Fitting a nanobody to ribosomal protein L11 methyltransferase

The surface covered by the binder was a largely hydrophobic face of a helix, together with neighbouring strands and the extended N-terminal segment, on ribosomal protein L11 methyltransferase from Betaproteobacteria. All structures and outcomes described here were predicted by computer, and none was tested in the laboratory.

The target had the sequence: MDTQLKNGESVLDYGCGSGILTIASLKLGAGSAVGVDIDEQAIRASKDNAEQNNVDAQFFLPDGLPQGQFDVVVANILANPLRMLGEMLAARTKQGGRIVLSGLLDEQIEELSGIYSQWFDLDPAETEEGWARLSGTKR

The starting nanobody had the sequence: EVQLVESGGGLVQAGGSLRLSCAASGSTSSNDFMGWYRQAPGKQRVVVASILAFGLIYYSNSVKGRFTISRDNAKNTVYLQMNSLKPEDTAVYYCWLLNEDFQFYWGQGTQVTVSS

Co-folded model of the target and the binder:
Amino acid sequence: MDTQLKNGESVLDYGCGSGILTIASLKLGAGSAVGVDIDEQAIRASKDNAEQNNVDAQFFLPDGLPQGQFDVVVANILANPLRMLGEMLAARTKQGGRIVLSGLLDEQIEELSGIYSQWFDLDPAETEEGWARLSGTKR
Amino acid sequence: EVQLVESGGGLVQAGGSLRLSCAASGSTSSNDFMGWYRQAPGKQRVVVASILAFGLIYYSNSVKGRFTISRDNAKNTVYLQMNSLKPEDTAVYYCWLLNEDFQFYWGQGTQVTVSS
């Protein structure tokens, strides 16, 4: 089951790395997109990439993320942070909004589904080559 | 060093369906973003549909609800199922690929012609 991004929606890319998803979302019609990463060098690279691609994307360290909610939240980070950050990521997702958790191992699906089902109606997990993805809709 | 080969275009009456395919070969990755542009005669290329990371998909407003993009990661092949075709969908459809190094590739295109 794929998560559709619609024109004008706001996107949070948590664990943005080079910023490629944040930047691509804006080029494809997102209304706004924000990237977050704990690595200061990733944030600098993301800003440079956004400037070179002529998009108005914003990138922050976690402590610098401004308040507000998003229509779509993507978190591509390790399982331990996902266990710790569930309530925060849910709070950042608008009611009716979507979350996508990526980079999971197959054996982590049950635990993380149990945690995130507190706030989200989860879709069936999707797996490929030992990696899993969870998605859902914020209640 | 990426090659994209589109297929599946043709002539169809309004209301009909076509399925486009695009096989990617060369220095590709399952993490590459892929999608479709189209270009009508005398007009600029416009984005039609895209598959990004983590199952995220974009559609342009003109095709939403009628077109469905999908991907077979094992074959590194992207598809565009086009239903309820309209004459306005007449264009050359190009497959594109964006890799993690921000390098952009596209193929030679496949013609879709929708008659009324």
């Amino acid at each position: 089951m794929d998560t559709q991004l619609k024109n004008g929606e706001s996107v949070l890319d948590y664990g943005c790395g080079s910023g490629i998803l944040t930047i691509a979302s804006l080029k494809l019609g997102a209304g706004s997109a924000v990237g977050v990463d704990i690595d200061e060098q990733a944030i600098r690279a993301s800003k440079d990439n956004a400037e070179q691609n002529n998009v108005d994307a914003q990138f922050f360290l976690p402590d610098g993320l401004p308040q507000g909610q998003f229509d779509v939240v993507v978190a591509n980070i390790l399982a331990n942070p996902l266990r710790m950050l569930g309530e925060m990521l849910a709070a950042r997702t608008k009611q009716g909004g979507r979350i996508v958790l990526s980079g999971l191992l197959d054996e982590q699906i049950e635990e993380l589904s149990g945690i995130y089902s507190q706030w989200f109606d989860l879709d069936p997990a999707e797996t490929e080559e030992g990696w899993a993805r969870l998605s859902g809709t914020k209640r | 060093e990426v090659q994209l080969v589109e297929s599946g275009g043709g002539l169809v009456q309004a209301g009909g369906s076509l399925r486009l395919s695009c096989a990617a070969s060369g220095s590709t990755s399952s993490n590459d973003f892929m999608g479709w542009y189209r270009q009508a005669p005398g007009k600029q290329r416009v984005v039609v549909a895209s598959i990004l990371a983590f199952g995220l998909i974009y559609y342009s407003n003109s095709v939403k609800g009628r077109f469905t993009i999908s991907r077979d990661n094992a074959k590194n092949t992207v598809y565009l199922q086009m239903n309820s075709l309209k004459p306005e969908d007449t264009a050359v459809y190009y497959c594109w690929l964006l890799n993690e190094d921000f390098q952009f590739y596209w193929g030679q295109g496949t013609q879709v012609t929708v008659s009324s």

Residues were numbered consecutively along each chain, without an antibody numbering scheme. In the starting model, the binder's Phe33, Leu52, Tyr58, Leu98 and Phe102 covered the target helix from Ile20 to Leu28. In CDR2, Phe54 reached the target's Val74, Asn76 and Ser102, while Gly55 and Ile57 paired their backbone with that of the N-terminal segment. Each candidate was made from, and compared with, the best design at the time, called the parent. Throughout, changed residues belong to the binder and the residues they touched belong to the target.

The first candidate carried A53P+Y58M+D101G. In the parent, Ala53 grazed Leu21, Tyr58 rested on Leu28, and Asp101 in CDR3 had no lasting contact. The candidate was predicted to bind much worse and was set aside. It could not be placed reliably on the target, and the loss could not be assigned to any one change.

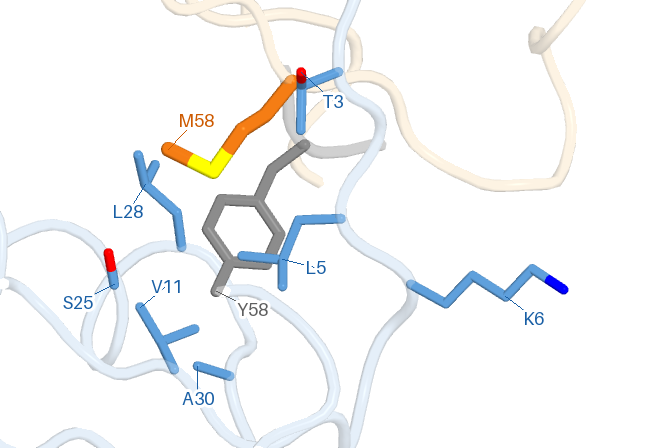
Y58M near target Leu5, Ser25 and Leu28, with the old side chain in gray, the new one in orange and target residues in blue. Throughout, dashed lines are the polar contacts of just the one model drawn; the text goes by what most predictions agree on, which may be fewer bonds.

The second candidate carried N31S+I57T+Y58M+N99G. Asn31 in CDR1 had no regular partner, Ile57 lay against Asp2, Tyr58 against Leu28, and Asn99 in CDR3 brushed Ile20. The calculation strongly favored this combination, which became the parent. Met58 touched Leu5 and Gly29 as well as Leu28, while Thr57 kept the backbone hydrogen bonds to Thr3 and Leu5, and Ser31 and Gly99 added no contacts. Elsewhere in the binder, Trp96 replaced Ser50 against Leu28, and Asn73 lost a hydrogen bond to Glu128. Flexible methionine may have fitted between the helix and the N-terminal segment better than a rigid ring, although it was never tested alone.

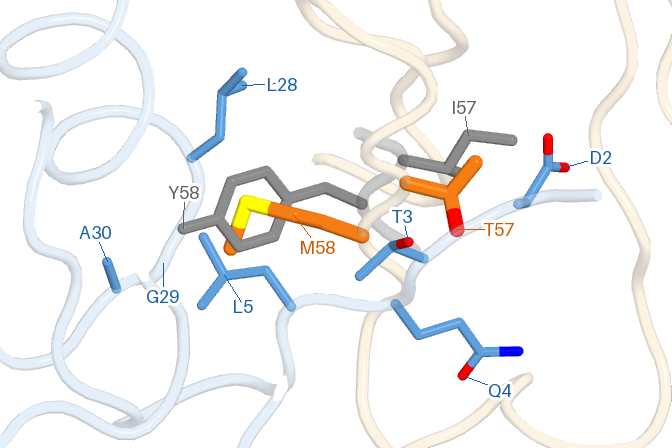
Y58M and I57T with target Asp2, Thr3, Leu5, Leu28 and Gly29.

Next, A53P was made alone, at a CDR2 alanine that now sat against Leu21. It was strongly disfavored, and no dependable arrangement of the complex emerged. Proline restricts the backbone and lacks an amide hydrogen, which may have been hard to accommodate among this parent's side chains.

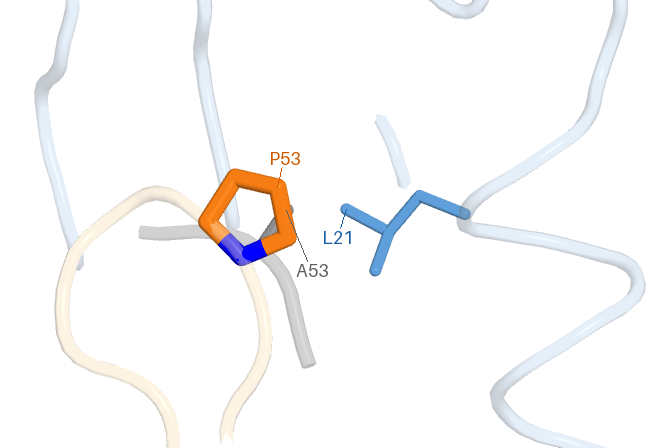
A53P beside target Leu21.

F33W enlarged the CDR1 ring that lay across Ile20, Leu21 and Ala24. This candidate was predicted to bind far worse, and its position on the target was uncertain. The indole was probably too bulky for the space against the helix.

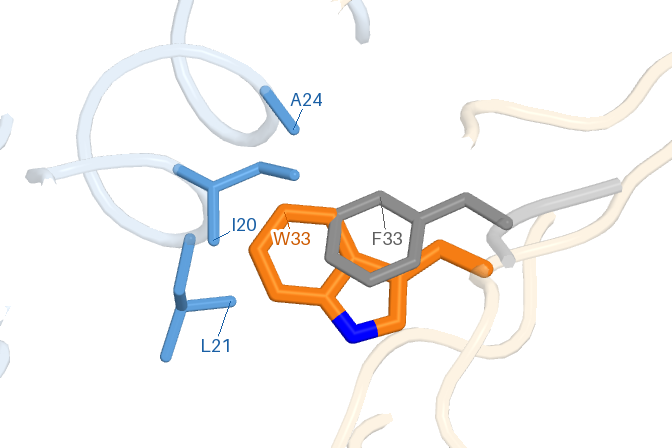
F33W with target Ile20, Leu21 and Ala24.

L56V+M58Y+F102Y restored tyrosine at position 58, beside Leu5, Leu28 and Gly29. It also altered Leu56, which touched Thr3 and Leu21, and the CDR3 residue Phe102, which lay among Ser18, Ile20, Ile23, Asn49 and Asn53. The calculation heavily disfavored it and gave no trustworthy complex. Losing the methionine's reach or adding a hydroxyl at a closely fitted site could each have contributed.

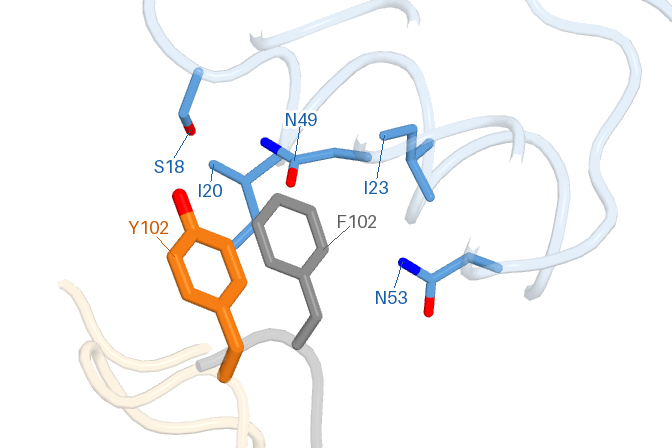
F102Y, laid onto the earlier design's pose, with target Ile20, Ile23, Asn49 and Asn53.

In G55D+M58S+G99S+F102N, polar residues replaced Gly55, whose backbone bonded to Thr3, Gly99 at the edge of Ile20, and Met58 and Phe102 at opposite ends of the helix. Predicted binding was much worse, with no clear docking arrangement. Short polar side chains presumably could not cover the hydrophobic surface, and the loss of the glycines may also have strained the loops.

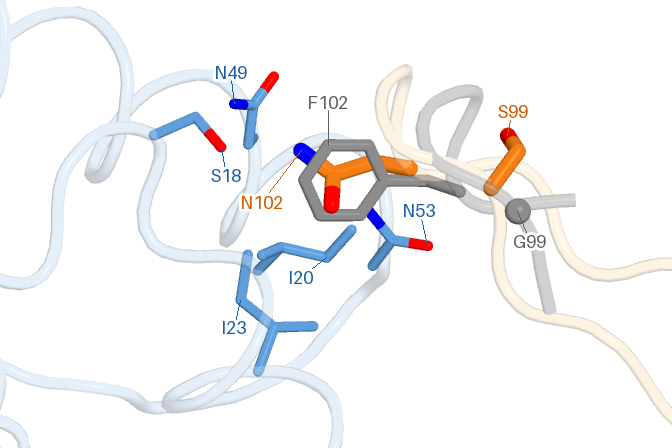
F102N and G99S with target Ser18, Ile20, Ile23, Asn49 and Asn53.

F102L alone exchanged the ring lying between Ile20, Ile23 and the nearby asparagines for a smaller aliphatic group. It was predicted to bind worse. Leu102 kept Ile20 and Asn49 but no longer reached Ser18, Ile23 or Asn53, although the binder's Leu98 gained Ala24. The site appeared to reward the breadth of a ring as well as hydrophobicity.

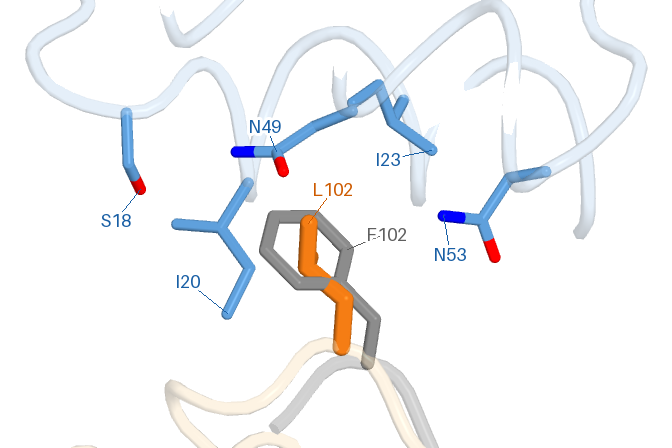
F102L with target Ser18, Ile20, Ile23, Asn49 and Asn53.

F54M+L56M+F102I kept all three positions hydrophobic. Phe54 had touched Leu21, Val74, Asn76 and Ser102, with a backbone hydrogen bond to Arg133, while Leu56 lay on Thr3 and Leu21 and Phe102 on the patch around Ile20. The candidate was strongly disfavored and could not be docked with confidence. Given the result with leucine, removal of the ring at 102 was a plausible part of the cause.

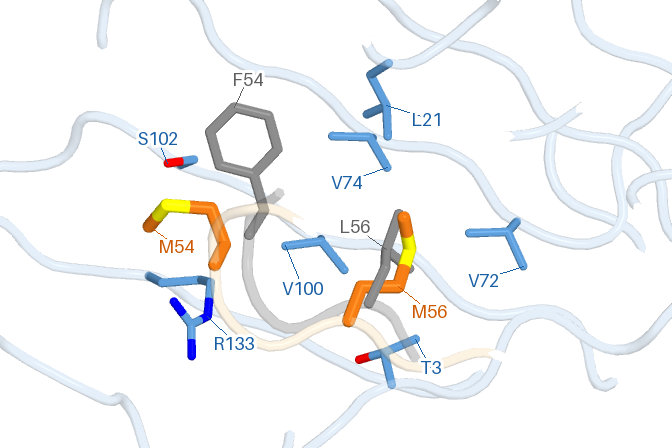
F54M and L56M, laid onto the earlier design's pose, with target Thr3, Leu21, Val74 and Ser102.

F104E put an acid in place of a CDR3 phenylalanine that only skimmed Lys27. The calculation favored it, and it became the parent. Glu104 also made only marginal contact with Lys27. Elsewhere, the binder's Ser50 returned to Leu28 and its Asn61 bonded to Asn7, while Ala53 loosened from Leu21 and Phe102 from Asn53. A negative charge near lysine may have suited this rim better than a poorly buried ring, but no salt bridge appeared.

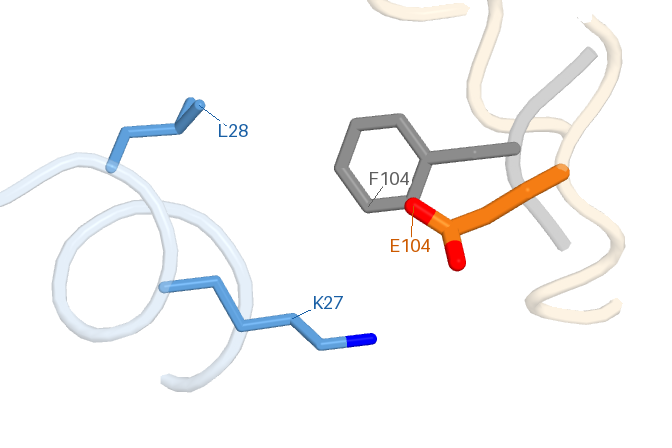
F104E near target Lys27 and Leu28.

A53P was then tried in this new parent, where Ala53 lay just within reach of Leu21. It was predicted to bind worse. Pro53 made no persistent contact, and the bond from the binder's Asn61 to Asn7 disappeared. In this setting, proline seemed to constrain the loop without adding any packing.

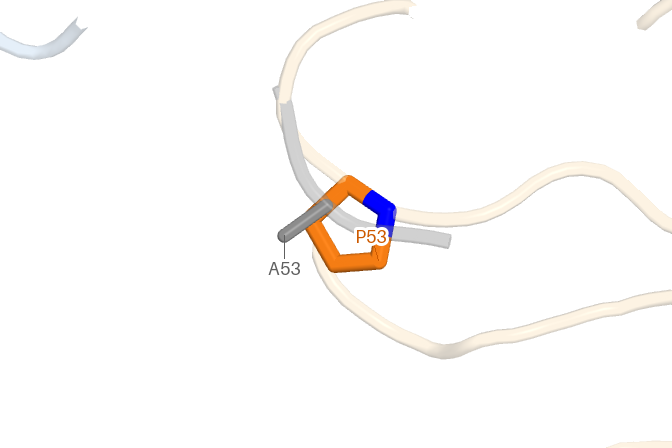
A53P, with no target residue close enough to be drawn.

F54N+M58F+F102Y altered the ring beside Val74, the methionine spanning Leu5, Leu28, Gly29 and Ala30, and the ring beside Ile20 and Ile23. It was heavily disfavored, leaving no reliable structure to inspect. An aromatic residue at 58 and tyrosine at 102 had also appeared together in an earlier large loss, but their effects could not be separated.

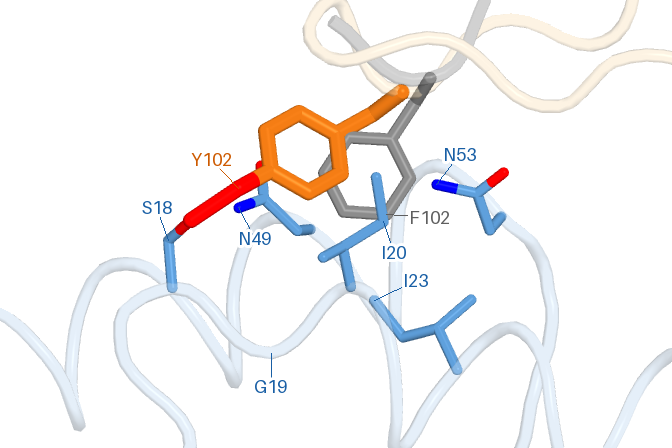
F102Y with target Ser18, Gly19, Ile20, Ile23, Asn49 and Asn53.

F33L+F54L+Y59S+F102L removed the rings of Phe33 and Phe102 from the helix and that of Phe54 from beside Val74. It also shortened Tyr59, which lay on Gln4 and bonded through its backbone to Asn7. The candidate was predicted to bind worse. Leu33 kept only Ile20, Leu54 touched only Arg133, and Leu102 lost Ser18 and Ile23. New hydrogen bonds, from Ser59 to Gln4 and from the Leu102 backbone to Asn53, apparently did not repay the lost packing.

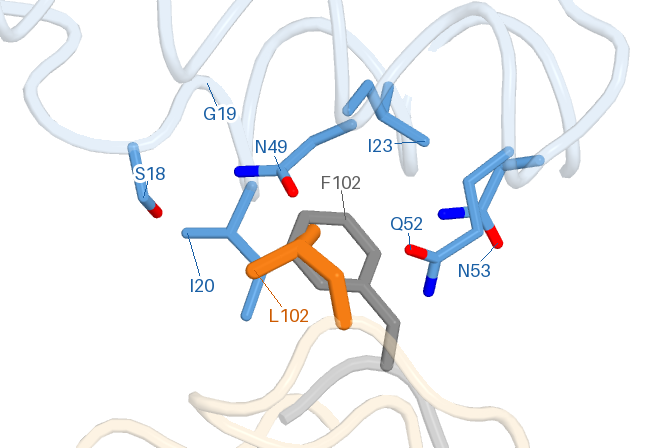
F102L with target Ile20, Ile23, Asn49, Gln52 and Asn53.

F33I+L52E+Y59N+L98T changed Phe33 and Leu98, both on Ile20, Tyr59 on Gln4, and Leu52, which lay against Leu21, Ser25 and Leu28. The calculation strongly disfavored it and found no convincing placement. Burying glutamate against the helix's leucines was a likely cost, though it was not isolated.

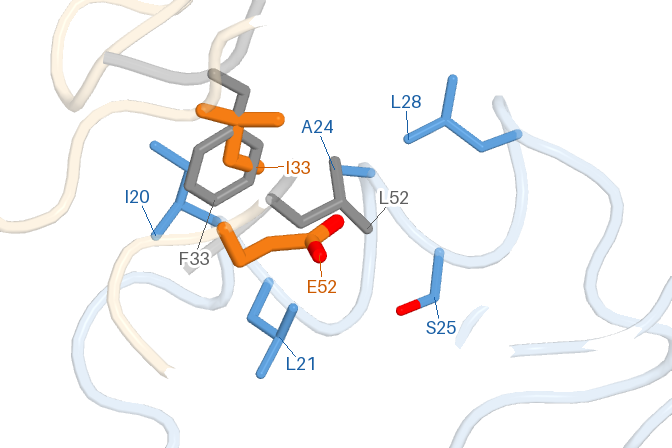
F33I and L52E with target Ile20, Leu21, Ala24, Ser25 and Leu28.

F54H+Y59T+F102N brought more polar side chains to the sites at Leu21 and Val74, at Gln4, and at Ile20 and Ile23, respectively. Predicted binding was far worse. His54 formed a hydrogen bond to the target's Ser102 but left Leu21, and Thr59 made only glancing contacts. Asn102 touched Asn49 and bonded to Asn53 but gave up both isoleucines. Uncovering hydrophobic surface probably outweighed the added bonds.

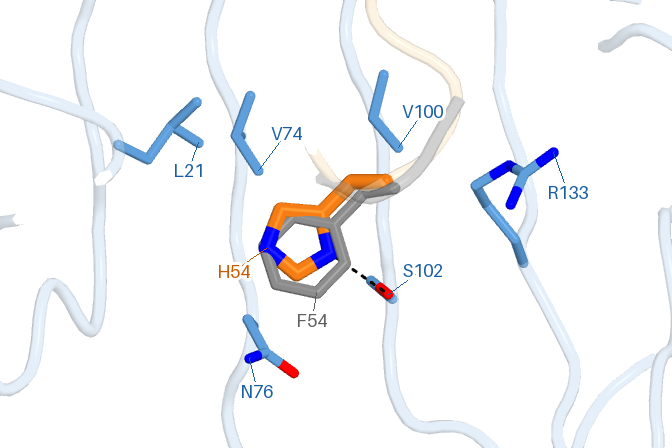
F54H with target Leu21, Val74, Asn76, Ser102 and Arg133.

T28I+F33S+A53P changed Thr28, a CDR1 residue without a steady partner, Phe33 on Ile20, Leu21 and Ala24, and Ala53 at the fringe of Leu21. It was predicted to bind better and became the parent. Ile28 made no stable contact, and Ser33 and Pro53 only grazed the helix. However, the binder's Leu52 and Leu98 closed onto Ala24 and Phe102 regained Asn53, while Val47, Phe54 and Leu56 lost contacts with Leu28, Arg133 and Thr3, respectively. Since proline alone had been disfavored, its effect appeared to depend on the accompanying changes. Removing the ring at 33 may have let the loops settle differently around the helix.

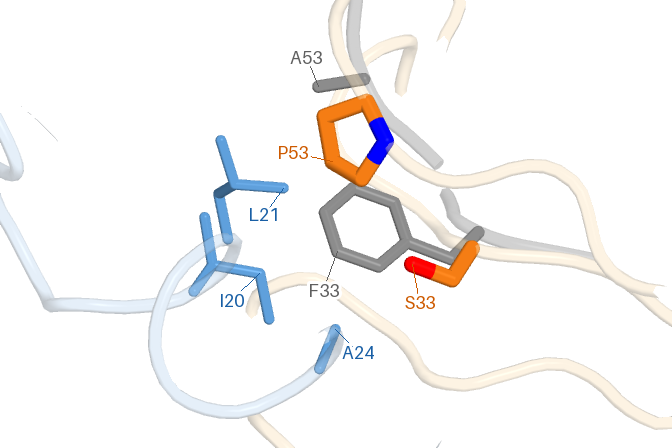
F33S and A53P with target Ile20, Leu21 and Ala24.

F54D placed a short acid where the ring touched Leu21, Val74, Asn76 and Ser102. Predicted binding was essentially unchanged, and the parent was retained. Asp54 lost Leu21 but stayed against Val74 and hydrogen-bonded to Asn76 and Ser102, while the binder's Leu56 shifted from Leu5 to Thr3 and Leu21. Polar bonds and a neighbour covering Leu21 seemed to compensate for the ring.

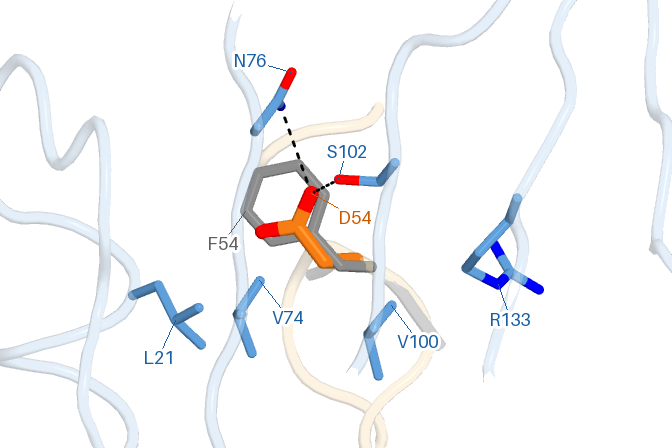
F54D with target Leu21, Val74, Asn76 and Ser102.

S33A+F54K+Y59N put a base in that same site, and also changed Ser33, close to Ala24, and Tyr59, on Gln4 and Asn7. The calculation disfavored it. Lys54 formed a salt bridge with Asp13, bonded to the backbone of Gly15 and lay along Leu21, Val74 and Asn76. Asn59, however, scarcely reached Gln4 and lost the bond to Asn7, and the binder's Phe102 left Asn53. These losses, or the cost of burying lysine, may have exceeded the gains.

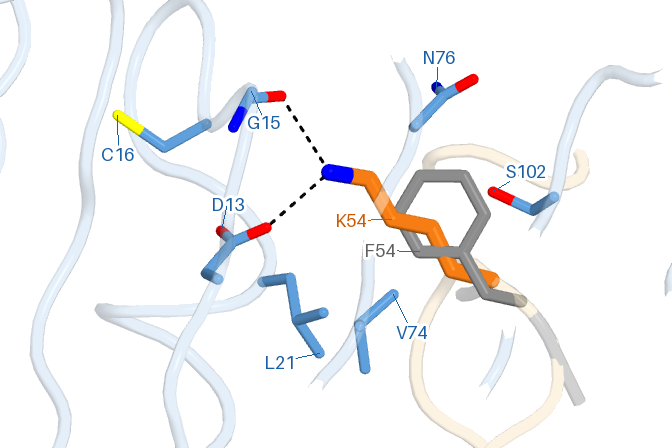
F54K with target Asp13, Gly15, Leu21, Val74 and Asn76.

The best design overall carried T28I+N31S+F33S+A53P+I57T+Y58M+N99G+F104E. It was predicted to bind far better than the starting nanobody, and its interface was modelled with confidence.

Its sequence was: EVQLVESGGGLVQAGGSLRLSCAASGSISSSDSMGWYRQAPGKQRVVVASILPFGLTMYSNSVKGRFTISRDNAKNTVYLQMNSLKPEDTAVYYCWLLGEDFQEYWGQGTQVTVSS

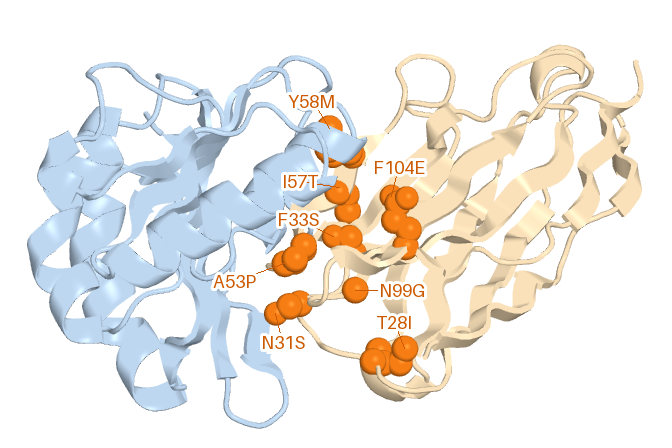
The final complex, with the target in pale blue, the binder in pale orange and side chains that differ from the start as orange spheres.

Taken together, the predictions favored a binder whose CDR2 paired with the target's N-terminal backbone through Gly55 and Thr57, with Tyr59 resting on Gln4. They favored hydrophobic cover of the helix by Leu52, Trp96 and Leu98, a flexible methionine at 58 between the target's Leu5 and Leu28, and phenylalanine at 102, where every candidate with a replacement was disfavored. Position 54 accepted either phenylalanine or a hydrogen-bonding aspartate, and glutamate was preferred to phenylalanine at 104, near the target's Lys27. Proline at 53 was favored only alongside Ser33 and Ile28. The calculations argued against extra bulk at 33 and, on the less direct evidence of combined changes, against a charge at 52, short side chains at 59, and trading hydrophobic contact with the helix for new hydrogen bonds.